# A nanobody against a ModE family regulator

The binder covers a broad surface on a ModE family transcriptional regulator from the TACK group of archaea. This surface takes in the target's N-terminal segment, a short strand with neighbouring loops and helices, and one face of the C-terminal helix, mixing charged side chains with nonpolar patches.

Target sequence: MSKSRVSPEALRIAFKIWLEFEGRPVLGEGGYRLLEKIDELGSIMDASKSLGISYRKAMAYLRKMEERLGGAVVETRRGGPGGGGQAHLTPLARMLMKRYSSALRTIEKALASVEAS

Starting nanobody: QVQLQESGGGLVQAGGSLRLSCAASGNISDFNWAGWYRQAPGKERELVASIFSSDVTAYADSVKGRFTISRDNAKNTVYLQMNSLKPEDTAVYYCAAQLVDFGDGGSPVSNRELYWGQGTQVTVSS

Folding the sequences together gives this model.
Amino acid sequence: MSKSRVSPEALRIAFKIWLEFEGRPVLGEGGYRLLEKIDELGSIMDASKSLGISYRKAMAYLRKMEERLGGAVVETRRGGPGGGGQAHLTPLARMLMKRYSSALRTIEKALASVEAS
Amino acid sequence: QVQLQESGGGLVQAGGSLRLSCAASGNISDFNWAGWYRQAPGKERELVASIFSSDVTAYADSVKGRFTISRDNAKNTVYLQMNSLKPEDTAVYYCAAQLVDFGDGGSPVSNRELYWGQGTQVTVSS
Repeated sequence: MSKSRVSPEALRIAFKIWLEFEGRPVLGEGGYRLLEKIDELGSIMDASKSLGISYRKAMAYLRKMEERLGGAVVETRRGGPGGGGQAHLTPLARMLMKRYSSALRTIEKALASVEAS
Repeated sequence: QVQLQESGGGLVQAGGSLRLSCAASGNISDFNWAGWYRQAPGKERELVASIFSSDVTAYADSVKGRFTISRDNAKNTVYLQMNSLKPEDTAVYYCAAQLVDFGDGGSPVSNRELYWGQGTQVTVSS
């Protein structure tokens, strides 16, 4: 049969990471991006639109995260007379994001080293 | 639904430069990885440059120092700046990307194939 078409130059190493609390997943790439956009835009609705997911999906993601953590990750305040609220990340959310992003960057650097050789 | 659109290929003399662009369109979330592959006639497709979500980059040895991958997050666009082009860089160049996965909150792993562009021809004459 013909020689294998698979060579090291044709391979990509892919990965995923997530944080766990008490054996349950609490933050993966989707959750991280959602929190990041909420922090940037100050609005869960605007964050969900920016990410191409429904508001209902974003809220469900946040509720599941908070349930597993036993604490809030986002706090909301009612807006002014024009409606709309403000959303802010809690200190718990910021700690989770810092832990996640630090681990992610470390792994990405390691993979870049492997792909380069 | 999601489409990647390459541009910027063409014919260039050895030693010249080209800049490829890859724009994502449609119902888009952010990418967590993007890269450029190339395939010369009679050869397998090879990965030449990668950019990860935290802007870490990696390059194949054959292009290191000559090619630079970058991105513009506001436009969901990835670029490949190709300098000091050589005839052996002649190939069809393909953009590929992996988008952020918003599966359910309890599903940390999924198998996802890359999104691919249709390819753009780069021809380097001697």

Residues are numbered sequentially along each chain, without an antibody numbering scheme. All structures here are computer models, and every effect on binding is predicted from them rather than measured. Each mutant is built on the best design so far, the current lead, and compared with it.

## Contacts around the three binding loops

The mutation S29T adds a methyl group to a CDR1 serine that has no consistent contact with the target. Should the binder carry S29T, its predicted affinity stays about level. The threonine hydrogen-bonds to the backbone of target S50, apparently to little benefit, and the starting design remains the current lead.

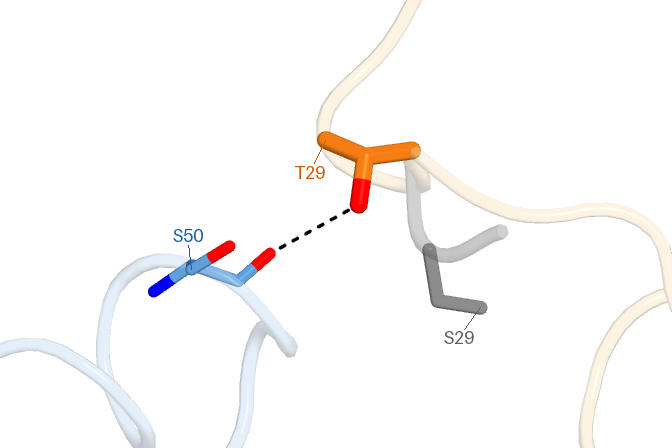
S29T beside target S50, with the old binder overlaid on the new pose; the old side chain is gray, the new one orange and the target blue. Each close-up shows one of several predicted models, with close polar atoms joined by dashes; only those that persist from model to model count as bonds in the text.

In CDR2, T57F replaces a threonine that only grazes target A112. Following T57F, the complex is predicted to be far less stable, and the mutation is dropped. The model cannot place this mutant reliably, and so slight an original contact does not explain the loss.

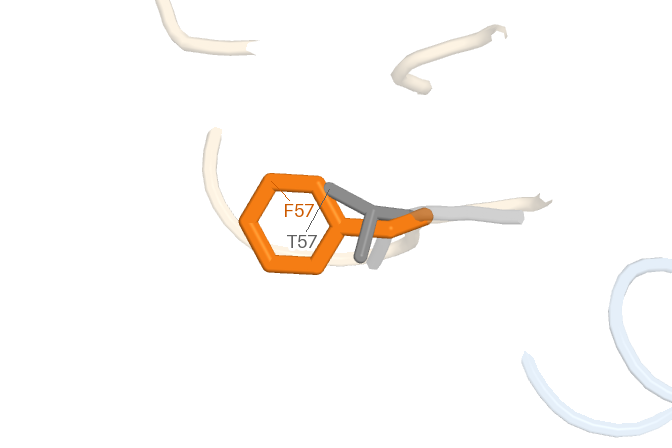
T57F overlaid on the earlier design's pose, with no target residue near enough to draw.

P108I changes a CDR3 proline that rests on target W18. From what the model says, it likely has little effect on binding. The isoleucine finds no regular partner, which suggests that the proline's contact contributes little here. The current lead keeps its proline.

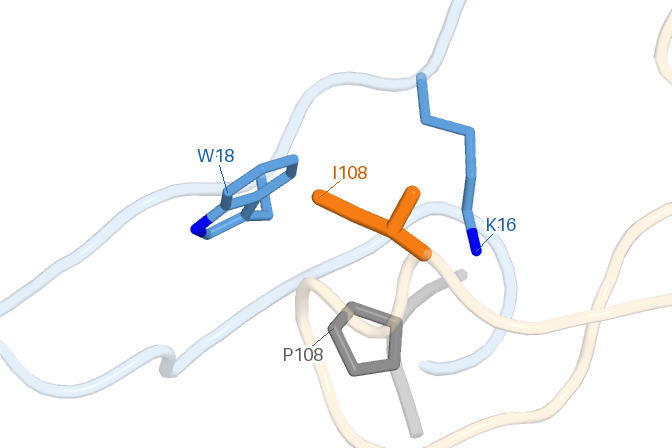
P108I near target K16 and W18, with the old binder overlaid on the new pose.

## The target's helices and the loops that face them

Binder S54, in CDR2, hydrogen-bonds to target E108 through its side chain and to R105 and E108 through its backbone; S54L makes it a leucine. In this mutant, the binder's modelled hold on the target is stronger. The leucine lies against target S101, L104, R105 and E108 and keeps the backbone bond to E108, although binder N32 loses its bond to target E29. Arginine and glutamate have nonpolar stems, and covering these along with L104 probably repays the lost hydrogen bonds. This mutant becomes the current lead.

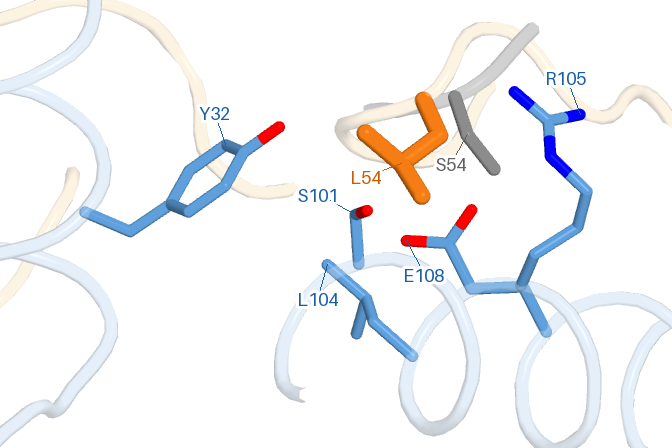
S54L among target Y32, S101, L104, R105 and E108.

F102W enlarges the CDR3 ring that sits against target G30, L51 and I53. Should the binder carry it, its affinity is expected to fall sharply. No dependable pose emerges, and the mutation is discarded. One plausible reading is that this nonpolar patch fits phenylalanine but cannot accommodate an indole.

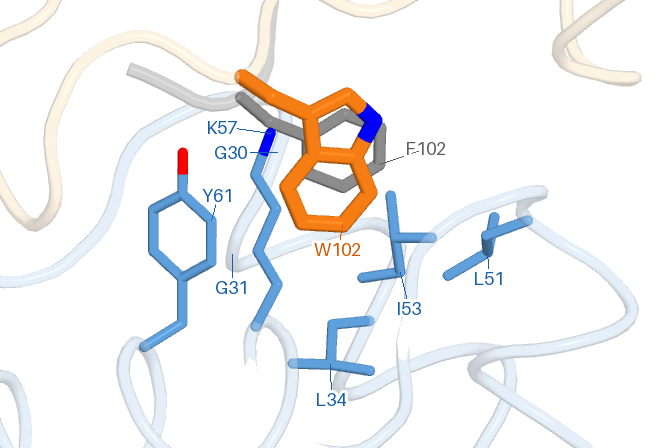
F102W with nearby target residues, including G30, L34, L51, I53 and Y61.

S53M replaces a CDR2 serine whose side chain and backbone both bond to target E108. Following S53M, the computed complex is more stable. The methionine reaches target E29, R33 and L104, its backbone bonds to R33 and E108, and binder N32 regains its bond to E29. A long, flexible side chain seems to fill space between target helices that serine leaves open. S53M joins S54L in the current lead.

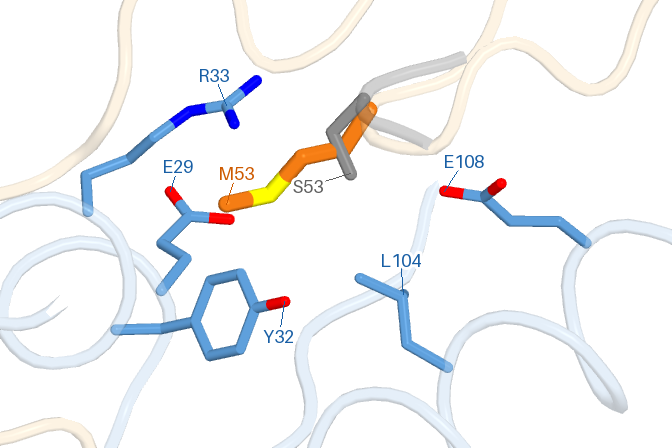
S53M among target E29, Y32, R33, L104 and E108.

## Charged residues across the surface

D104L removes a CDR3 aspartate that forms a salt bridge with target R68. According to the model, binding is likely to be much the same. The leucine leans on target K64 instead, so nonpolar contact may roughly replace an exposed ion pair. The mutation is not kept.

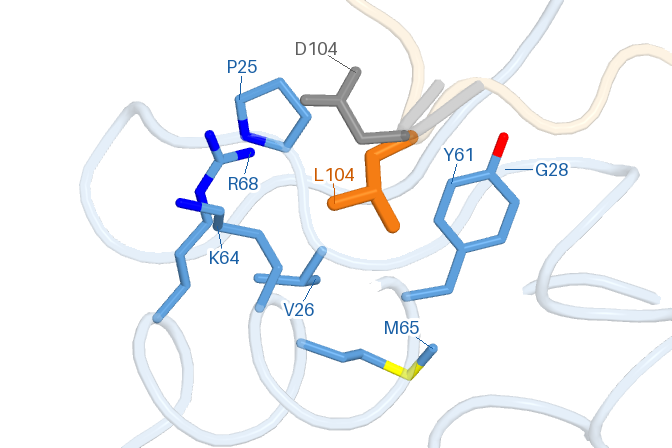
D104L near target P25, Y61, K64, M65 and R68.

S50D introduces a charge at a CDR2 serine that hydrogen-bonds to target E115. In the S50D mutant, the predicted hold on the target is weaker, so the current lead stands. The aspartate sits close to E115, and repulsion between the two carboxylates is the likely cause. Binder contacts with target R12 and K16 are also lost.

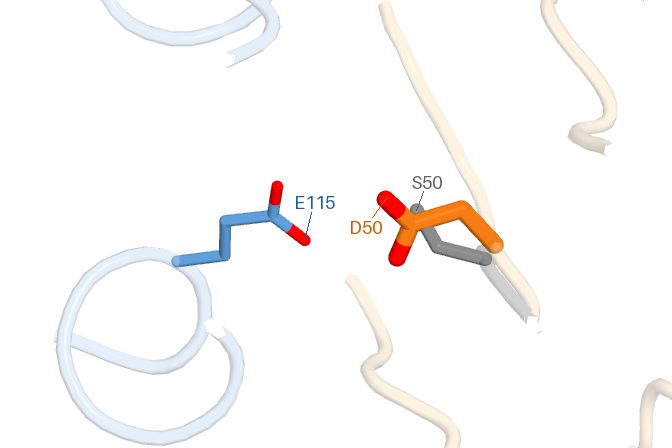
S50D opposite target E115.

Binder V56, also in CDR2, lies against target E108 and K109, and V56R makes it long and positively charged. Should the binder carry V56R, its predicted affinity drops steeply, and the mutation is set aside. The model settles on no reliable arrangement. Crowding, or repulsion from target R105 and K109, could outweigh any attraction to E108, but this is conjecture.

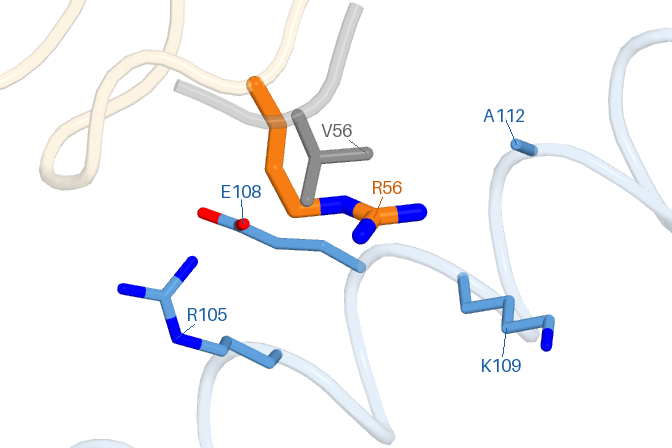
V56R near target R105, E108, K109 and A112.

## From the C-terminal helix to the strand and CDR1 edge

One mutant combines L54I and S110T. Binder L54 touches target S101, L104, R105 and E108, whereas S110, in CDR3, has no stable partner. Following the two mutations, the modelled complex is much less stable, and neither is retained. The isoleucine contacts only L104 and R105, and the threonine still has no partner. Binder D101 and D104 also lose contacts. The thinner packing at position 54 is suspect, but this mutant alone cannot separate the two mutations.

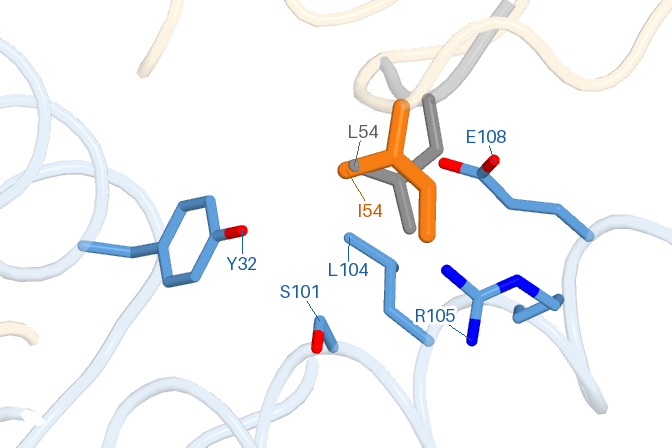
L54I in the double mutant, with target Y32, S101, L104, R105 and E108.

In CDR1, D30L removes a salt bridge to target R33. From what the model says, it likely leaves binding about where it was. The leucine meets target L51, while binder N27 and S29 pick up hydrogen bonds, perhaps offsetting the lost ion pair. The current lead is unchanged.

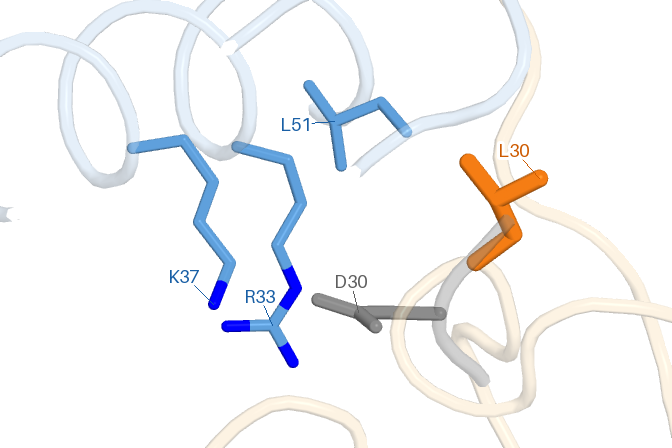
D30L near target R33, K37 and L51.

S107R lengthens a CDR3 serine whose backbone bonds to target K16. In this mutant, the binder's hold is predicted to be stronger. The arginine lies across target W18 and P25 and forms a salt bridge with E20. Nearby, binder G106 makes a backbone bond with target G28, and binder P108 contacts K16 and W18. Arginine probably suits this spot because it can cover a ring and reach an acid at once. S107R enters the current lead.

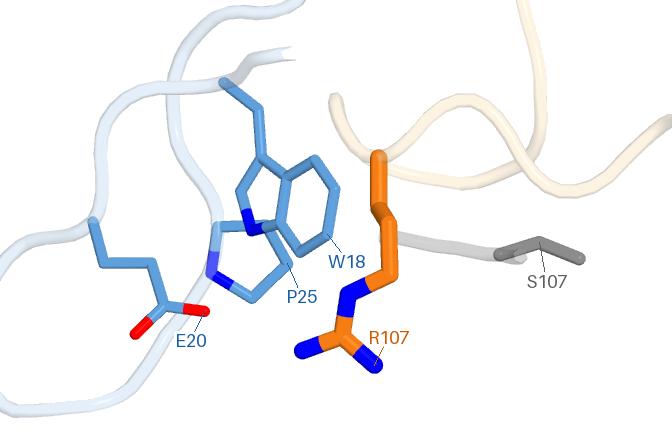
S107R with target W18, E20 and P25, the old binder overlaid on the new pose.

S29Y replaces the CDR1 serine, which now bonds to the backbone of target L51. Should the binder carry S29Y, its affinity is expected to hold roughly steady. The tyrosine makes no lasting contact and is not adopted. Taken with S29T, this suggests that a hydrogen bond here matters little.

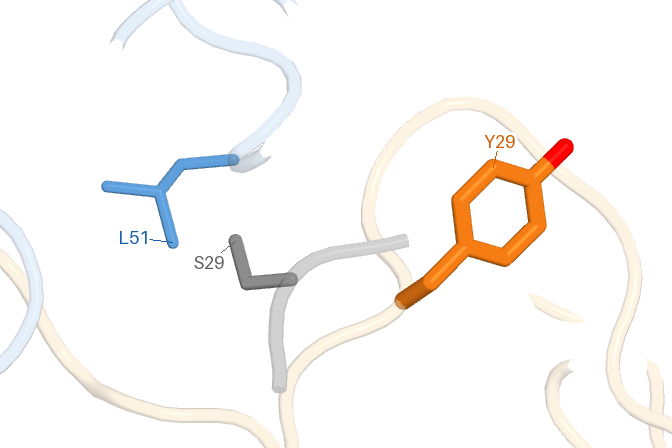
S29Y beside target L51.

D30Y puts an aromatic ring in place of the aspartate paired with target R33. Following D30Y, the computed complex is about as stable as before. The tyrosine touches target R33, K37 and L51 and hydrogen-bonds to K37, while binder D101 loses its salt bridge to target K16. As with leucine, gains and losses seem to balance, and aspartate stays.

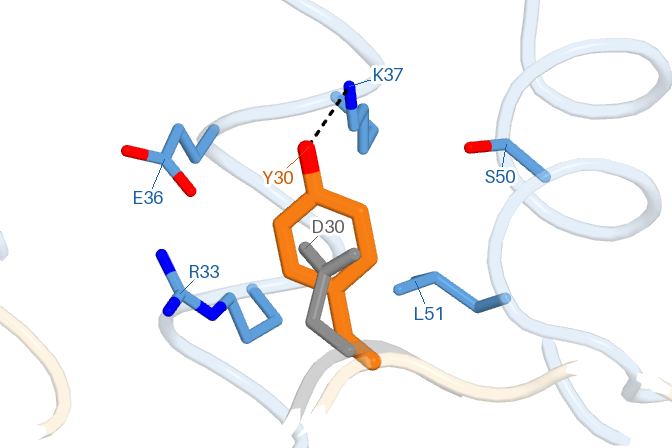
D30Y near target R33, E36, K37, S50 and L51.

L54I, made on its own, changes the leucine that spans target S101, L104, R105 and E108. The model indicates that it likely diminishes binding severely, so leucine stays. Isoleucine again touches only L104 and R105 and lacks the backbone bond to E108; the binder's framework also loses contacts with target E9. This mutation could therefore account for the double mutant's result by itself. Branching next to the backbone probably prevents the fit that leucine achieves.

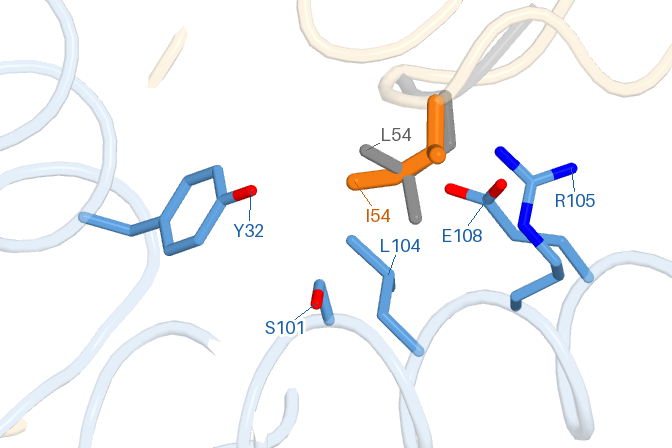
L54I alone among target Y32, S101, L104, R105 and E108.

## The CDR3 backbone and the CDR2 base

S50N and G106P are made together. Binder S50 has no consistent contact in the current lead, while G106 shares a backbone hydrogen bond with target G28. In the double mutant, the modelled hold on the target is stronger, and both mutations are carried forward. The neutral asparagine only brushes target E115, and the proline rests on W18. CDR3 rearranges: G103 bonds to target K16 and D104 meets target P25 and Y61, while R107 gives up its packing on W18 and P25. Proline may steady the loop, but neither mutation is tested alone, so the credit cannot be divided.

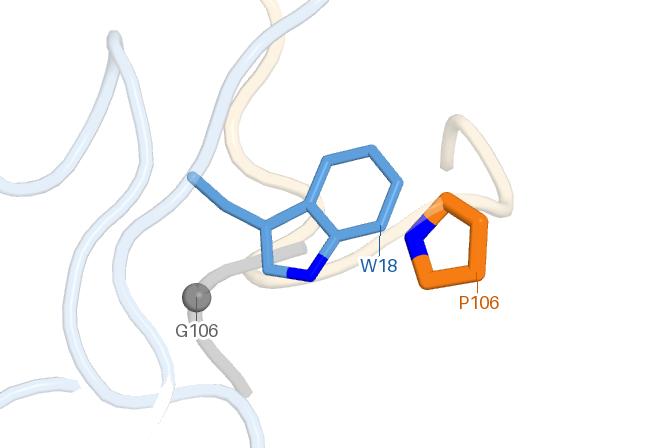
G106P beside target W18, with the old binder overlaid on the new pose.

G105D adds an acidic side chain to a CDR3 glycine whose backbone bonds to target K16. Should the binder carry G105D, its predicted affinity falls a long way, and the mutation is rejected. The aspartate scarcely reaches target P25 and the bond to K16 disappears, as do G103's bond to K16 and D104's packing on P25 and Y61. The loop may need glycine's backbone freedom to take this shape.

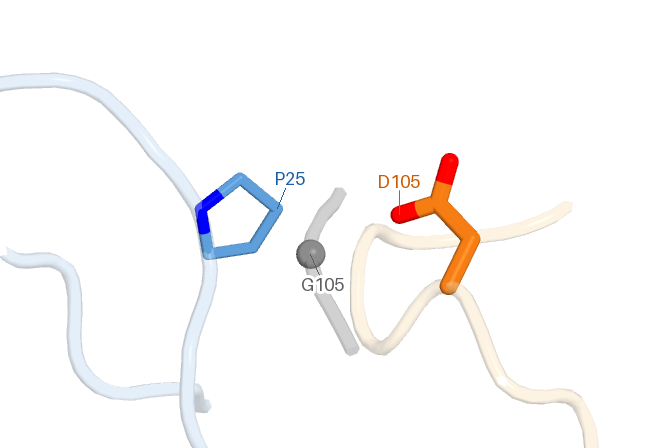
G105D near target P25, with the old binder overlaid on the new pose.

## The whole interface

The best design carries S50N, S53M, S54L, G106P and S107R. It is predicted to bind far better than the starting nanobody, with a confidently modelled interface.

Final sequence: QVQLQESGGGLVQAGGSLRLSCAASGNISDFNWAGWYRQAPGKERELVANIFMLDVTAYADSVKGRFTISRDNAKNTVYLQMNSLKPEDTAVYYCAAQLVDFGDGPRPVSNRELYWGQGTQVTVSS

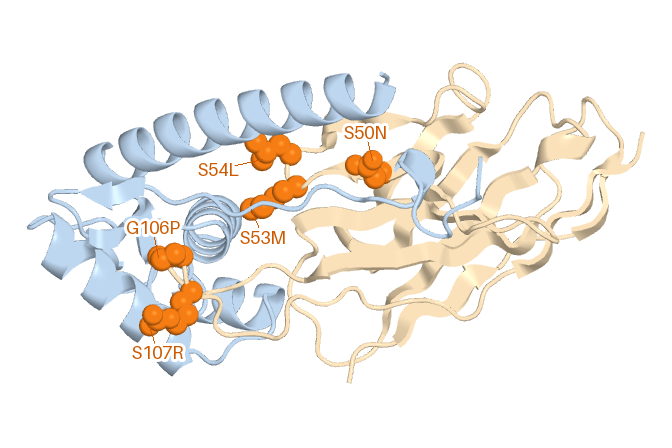
The final complex, with the target pale blue, the binder pale orange and the side chains that differ from the start as orange spheres.

The predictions favor nonpolar side chains of the right shape around target L104: a flexible methionine at binder position 53 and leucine at 54, with their backbone bonds to E108 intact. Binder F52 and V56 extend this cover along the C-terminal helix, and F102 occupies the patch formed by target G30, L51 and I53.

Along the target's strand, they favor a CDR3 that keeps G105 and offers backbone bonds to K16, with P106 on W18 alongside N50 in CDR2. Arginine at 107 helps when introduced, though it has no steady contact in the final model. Binder D101 and R112 pair with target K16 and E29, while W33, Q98 and L114 surround target R12; these positions are untested. Binder positions 29, 30, 104 and 108 tolerate the substitutions tried without gaining from them.

The predictions argue against isoleucine at binder position 54, tryptophan at 102, arginine at 56, phenylalanine at 57, and aspartate either at 105 or at 50, where it faces target E115.